The target is a LysR substrate-binding domain-containing protein from Bacillales.

Target sequence: MKWEEKLSRWLGTQIEVHIEDQAGLDPIAPPKKMKLEKIRISEDQDFMQMYMSEHQFLAIPLRGEEHTSLISSEHGTILRSADIAAQLVYKVHFGF

Starting nanobody, numbered sequentially rather than by an antibody scheme: QVQLVESGGGLAQAGGSLRLSCAASGRTSSILAMAWFRQPPGKEREFVAAGIFILNETYYADSVKGRFTISRDNAKNTVYLQMNSLKPEDTAVYYCAANFLLFSDSSEYYDYWGQGTQVTVSS

A model of the two together, with the target as the first chain:
Amino acid sequence: MKWEEKLSRWLGTQIEVHIEDQAGLDPIAPPKKMKLEKIRISEDQDFMQMYMSEHQFLAIPLRGEEHTSLISSEHGTILRSADIAAQLVYKVHFGF
Amino acid sequence: QVQLVESGGGLAQAGGSLRLSCAASGRTSSILAMAWFRQPPGKEREFVAAGIFILNETYYADSVKGRFTISRDNAKNTVYLQMNSLKPEDTAVYYCAANFLLFSDSSEYYDYWGQGTQVTVSS
């Protein structure tokens, strides 16, 4: 299933973006809340672009299943993306 | 986590050119967007241009389209703003800003800022 299809249920909802160090111990920047309007995959397939408007979007790195995963629980859904080169982990929270 | 230093400001005559530089250091591999904002005398900070170079995308405020060009050096740590056909209304303090993951034309969403460089354009 394509990423756009997996996440389409969250269009029009609030999401929250967290940036953490590779160990998951420290936040690198304050969490940011935004309303998700559209999702596109970049032409090179390396990024998921999550738009809040035509002039505002997130670019989340995509990697194979060992580095990019979707984690669901009764408390919500998290898209986790590890950026090994930057030594960061990106988490996008849905349905909180 | 990221430090930004602007340079290249100064005095120009109308119709002239200047090139601003923004050198980034620290955790630079995580930067998605590098942007220029400016603050004219007595006015609020406004968007000028941004580069999302990993996506090969650039954005410009309408007031500078066709006159200003944003680019990046081969080492990917310095961003430039080439300002051509300068006008007196381009007079402002120019700020470099950077953000992980997020592009925006709104200054409130940028976490990292330089200290600014003055550009003055005389008539």

All structures and outcomes below are computed predictions that have not been verified by measurement.

## Design 1: L102V

The replacement L102V, in the binder's CDR3, was predicted to be severely damaging. Leucine had rested against the target's K32, F57 and L58, whereas with valine no reliable binding pose emerged. The shorter side chain may have been unable to reach this largely nonpolar surface. The starting nanobody remained the incumbent, the best design so far.

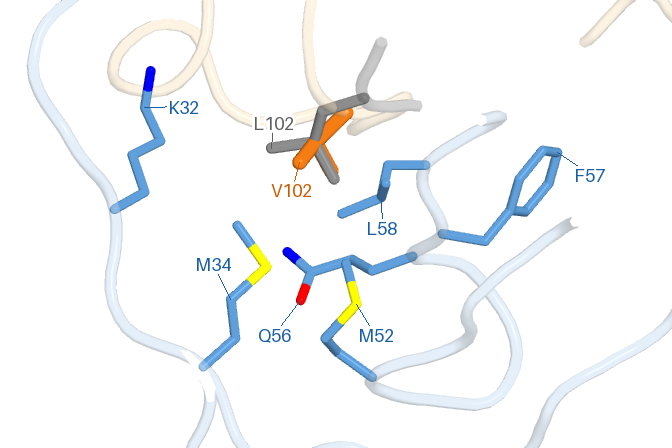
L102V near target K32, F57 and L58, with the old side chain gray, the new one orange and target residues blue. Only one of the repeated predictions is pictured each time, with dashes for its possible hydrogen bonds; a bond that most other predictions lack is treated as absent in the text.

## Design 2: S29Q

In CDR1, S29Q left predicted affinity essentially unchanged. Serine only grazed the target's A85 and A86, and the longer glutamine did the same, apparently finding no partner for its amide. The incumbent stayed.

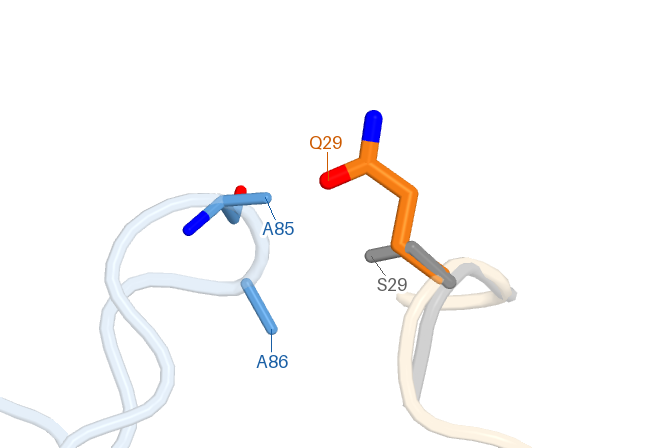
S29Q beside target A85 and A86.

## Design 3: I54R and L55V

Predicted affinity decreased sharply with the CDR2 pair I54R and L55V. Both original residues had touched the target's F47, and L55 also reached target F57. The new design could not be placed with confidence. Adding charge and shortening a side chain could each disturb this aromatic patch, so the blame could not be divided. Neither was kept.

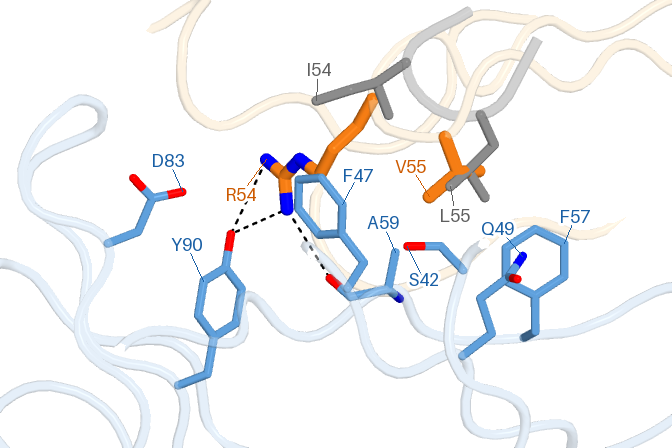
I54R and L55V with target F47, Q49 and F57.

## Design 4: F103L

F103L, in CDR3, was predicted to be advantageous. Leucine preserved the backbone hydrogen bond and packing with target F57 but gave up target H55. Nearby, binder E57 now met target F57, and binder Y59 met H55. Binder L101 traded target I19 and I60 for A59, which binder L32 released. The smaller side chain may have let CDR2 settle closer. This design became the incumbent.

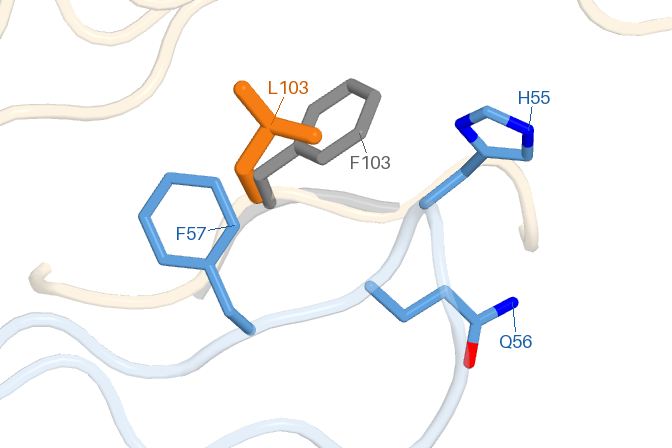
F103L alongside target H55, Q56 and F57.

## Design 5: R27F and I52L

Combining R27F in CDR1 with I52L in CDR2 increased predicted affinity. The partners did not change: position 27 still lay against target L88, and position 52 against target F57. Phenylalanine may suit a nonpolar neighbour better than arginine does, or leucine's shape may fit the target's ring better. Neither was tested alone, and both were carried forward.

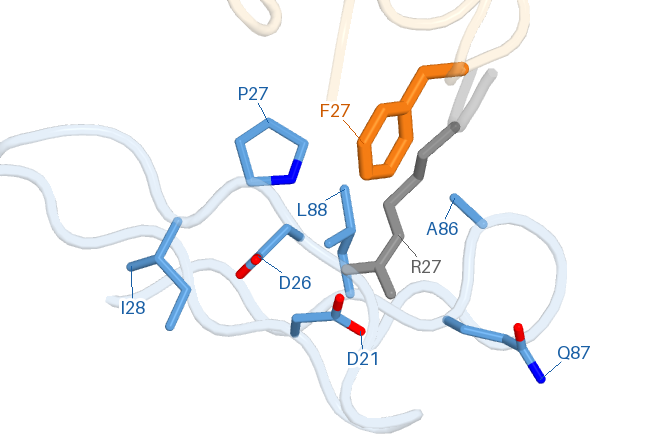
R27F with target I28, A86, Q87 and L88.

## Design 6: L103F and S104D

The CDR3 replacements L103F and S104D brought a large decrease in predicted affinity. Both positions held their contacts, with target F57 and Q56 respectively. However, binder L102 lost target M34 and M52, and binder D105 lost a hydrogen bond to Q56. Undoing F103L probably cost something, and a new negative charge beside D105 may have strained the loop. The pair was dropped.

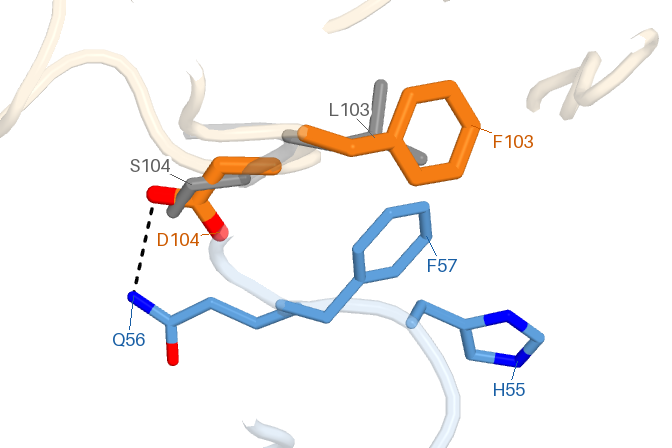
L103F and S104D next to target H55, Q56 and F57.

## Design 7: L102I

With L102I in CDR3, predicted affinity increased. Leucine had contacted the target's M34, M52, F57 and L58, while isoleucine sat against K32 and L58. That narrower footprint does not explain the gain. Isoleucine keeps leucine's volume but branches nearer the backbone, which may suit an extended segment running along a target strand. It joined the incumbent.

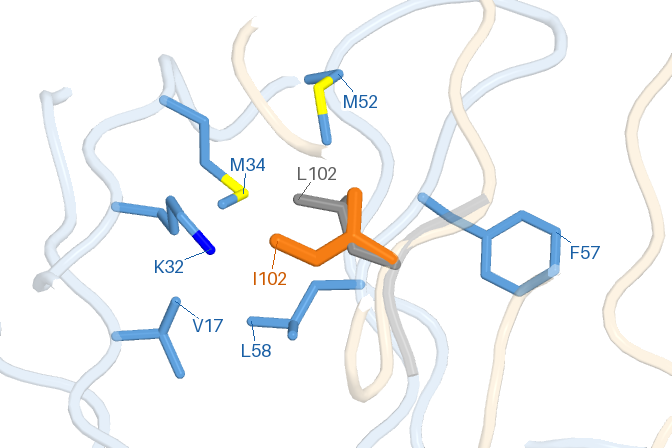
L102I among target K32, M34, M52 and L58.

## Design 8: L101F

L101F, in CDR3, was predicted to be highly damaging. Phenylalanine retained leucine's backbone hydrogen bond to target A59 and its contact with target Y90, and added packing against A59 and P61. Next door, though, binder F100 lost target I19. The ring may have fitted only by displacing its neighbour, and leucine stayed.

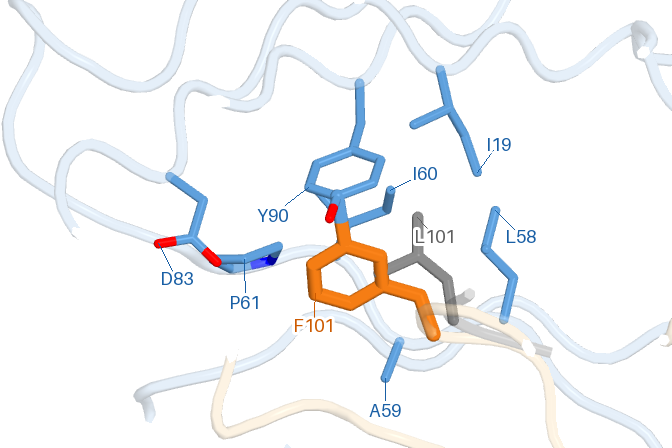
L101F with target I19, A59, P61 and Y90.

## Design 9: L101D

At the same position, L101D decreased predicted affinity. Aspartate maintained the backbone bond to target A59 and touched target L58 and Y90, but binder F100 again lost I19. Shielding a charge from water among nonpolar residues was probably costly. The incumbent was unchanged.

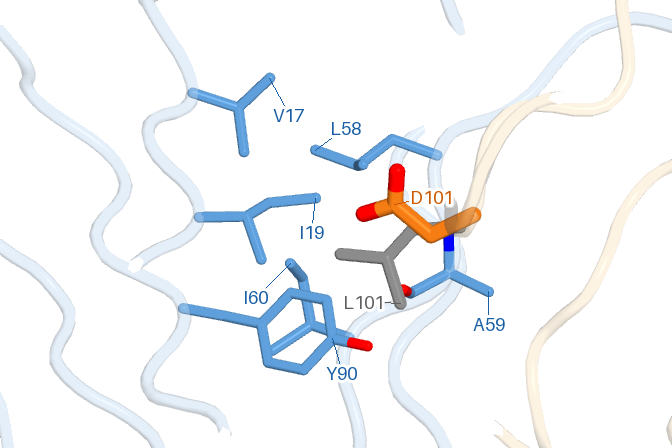
L101D amid target I19, L58, A59 and Y90.

## Design 10: S29L

The CDR1 replacement S29L was predicted to be tolerated, with no clear gain. Neither serine nor leucine made lasting contact with the target. Binder I31 picked up target A86 and binder F100 picked up target A29, to no evident benefit, so serine was retained.

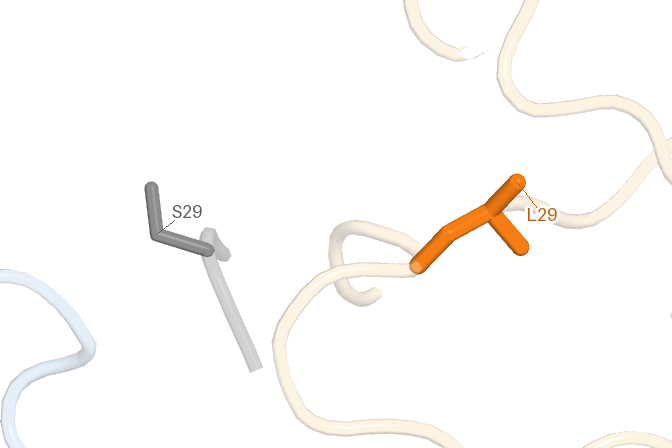
S29L with the old binder overlaid on the new pose and no target residue near enough to draw.

## Design 11: F100Y

Predicted affinity increased with F100Y in CDR3. Like phenylalanine, tyrosine lay against the target's I19 and I28. Elsewhere, binder S29 gained a hydrogen bond to target Y90, and binder I102 reached target M34. The added hydroxyl had no evident bonding partner on the target, so the benefit may have come from a subtle shift in pose. This became the incumbent.

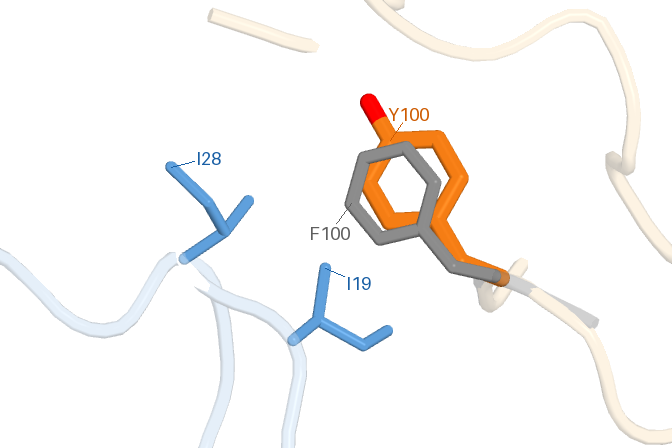
F100Y beside target I19 and I28.

## Design 12: E57W and Y109D

Together, E57W in CDR2 and Y109D in CDR3 were predicted to be very damaging. Tryptophan touched target Y51 and F57 but forfeited glutamate's hydrogen bond to target Q49. Aspartate kept the backbone bond to target K32 and bonded to target Q56, yet lost tyrosine's packing on K32 and M52 and its bond to the K33 backbone. Losses at either site could have been responsible, and both replacements were discarded.

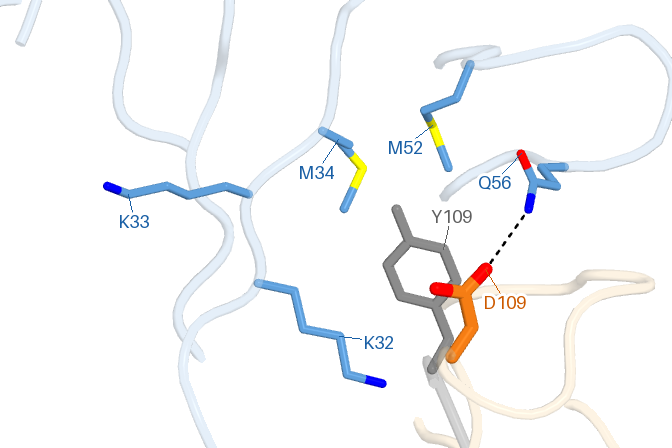
Y109D with target K32, K33, M52 and Q56.

## Design 13: I102Y

I102Y, in CDR3, decreased predicted affinity steeply. Tyrosine held on to target K32 and L58 and exchanged M34 for V17 and M52, while binder Y109 lost its bond to the target's K33 backbone. A new hydrogen bond from binder N99 to K32 did not compensate. With valine apparently too small and tyrosine too bulky or polar, the site seemed to prefer a medium aliphatic residue. Isoleucine stayed.

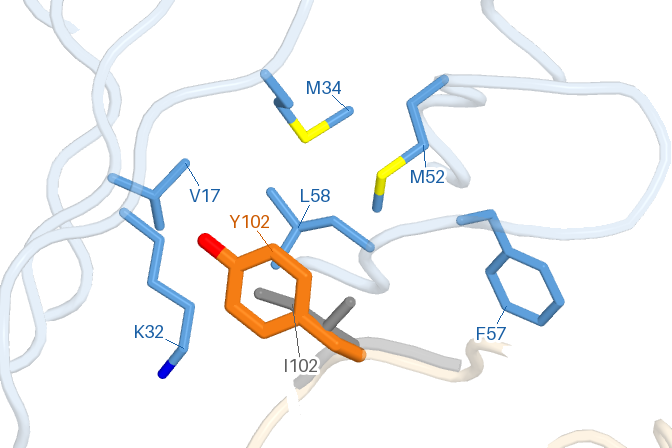
I102Y among target V17, K32, M34, M52 and L58.

## Design 14: L101Q

The CDR3 replacement L101Q was predicted to be damaging. Glutamine preserved the contacts with target L58, A59 and Y90 and added a hydrogen bond to the A59 backbone, but lost target I19. As with aspartate, a polar group seemed a poor match here, although phenylalanine had suggested that shape mattered too. The incumbent kept its leucine.

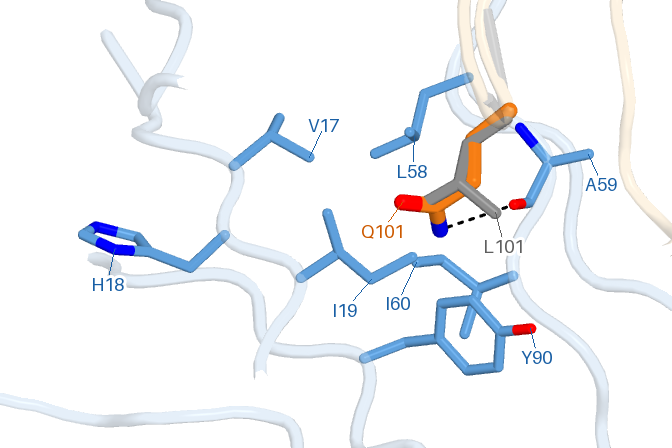
L101Q near target I19, L58, A59 and Y90.

## Design 15: Y109H and D111E

Predicted affinity decreased when CDR3 received Y109H and D111E. Histidine still touched target M52 but lacked tyrosine's packing on target K32 and its bond to the K33 backbone. Glutamate preserved the salt bridge to K32. Among other shifts, binder S104 lost its hydrogen bond to target Q56. The smaller ring is a plausible but unisolated cause, and neither replacement was adopted.

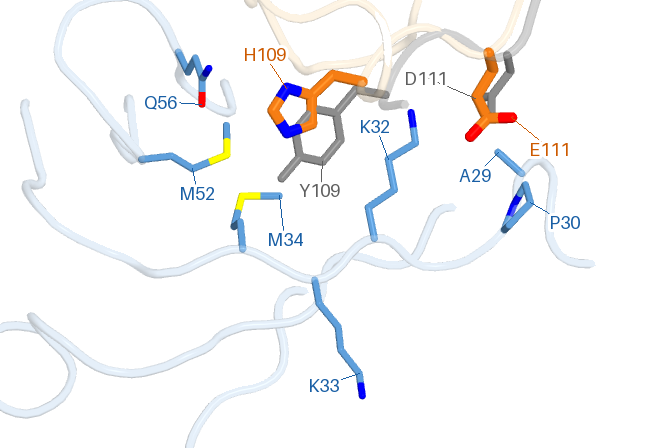
Y109H and D111E with target K32, K33 and M52.

## Design 16: Y100L and D105F

Y100L with D105F, both in CDR3, was predicted to be strongly damaging. Leucine reached target I19 but no longer I28. Phenylalanine swapped aspartate's hydrogen bonds to target Q56 for packing and a backbone bond with target H55. Contacts also shifted further away, with binder Y109 losing target M52. The missing ring at 100, the lost polar bonds or both may have mattered. The incumbent stood.

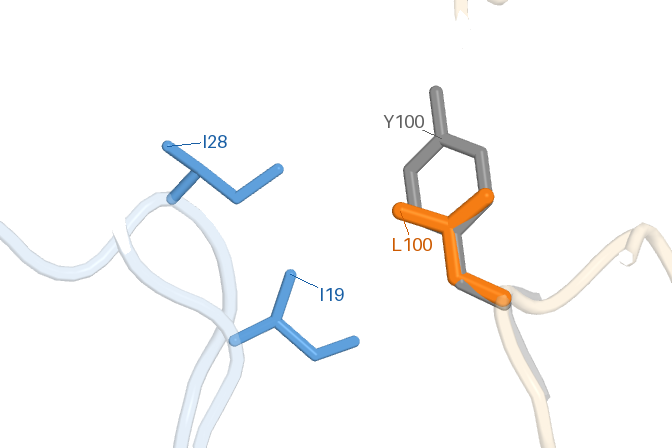
Y100L next to target I19 and I28.

## Design 17: D111P

Near the end of CDR3, D111P decreased predicted affinity. Aspartate had formed a salt bridge with target K32, while proline made no persistent contact. Binder Y109 also lost its hydrogen bonds to target K32 and K33, suggesting that proline bent the loop as well as removing the charge. It was not kept.

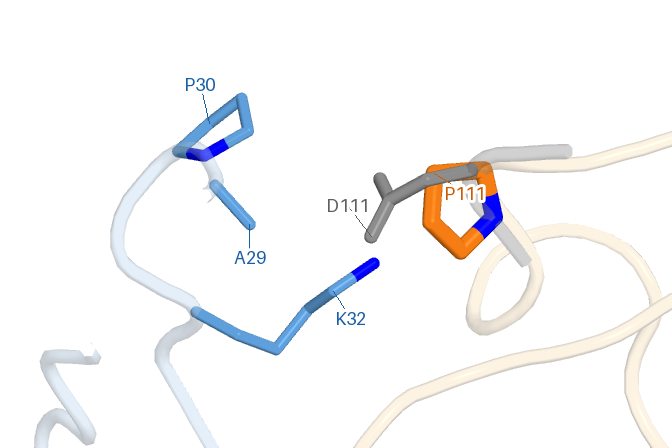
D111P near target A29, P30 and K32.

## What this target wants

The best overall was design 11, which carried R27F, I52L, F100Y, L102I and F103L and had far higher predicted affinity than the starting nanobody.

Final sequence: QVQLVESGGGLAQAGGSLRLSCAASGFTSSILAMAWFRQPPGKEREFVAAGLFILNETYYADSVKGRFTISRDNAKNTVYLQMNSLKPEDTAVYYCAANYLILSDSSEYYDYWGQGTQVTVSS

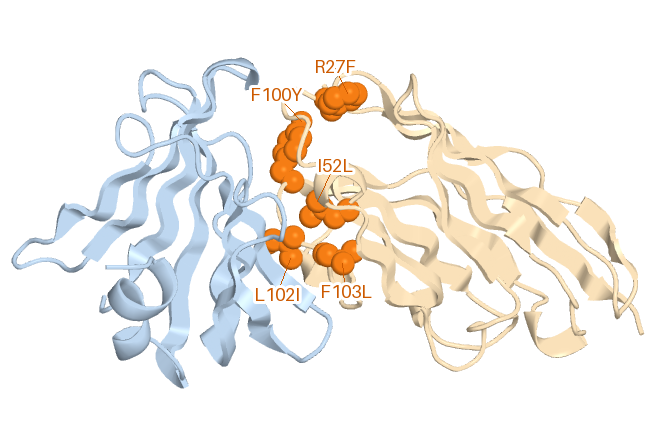
The final complex, with the target pale blue, the binder pale orange and side chains that differ from the start as orange spheres.

The predictions favor a CDR3 that pairs with a target strand, through backbone bonds from binder positions 101 and 103 to target A59 and F57. Along this segment they prefer tyrosine at 100 against target I19 and I28, leucine at 101, isoleucine at 102 and leucine at 103.

Around that core, they favor an acidic residue at 111 for target K32. Paired replacements give less direct support for keeping binder Y109 against K32 and M52, polar S104 and D105 for target Q56, E57 for target Q49, and nonpolar I54 and L55 for target F47. Binder F27 and L52 were favored as a pair, though neither was among the final contacts. Position 29 was permissive, at least before its bond to target Y90 appeared.

The predictions argue against aromatic bulk at 101 or 102, polar groups at 101, a shorter side chain at 102 and proline at 111. Matching size and chemistry appears to matter more than adding contacts.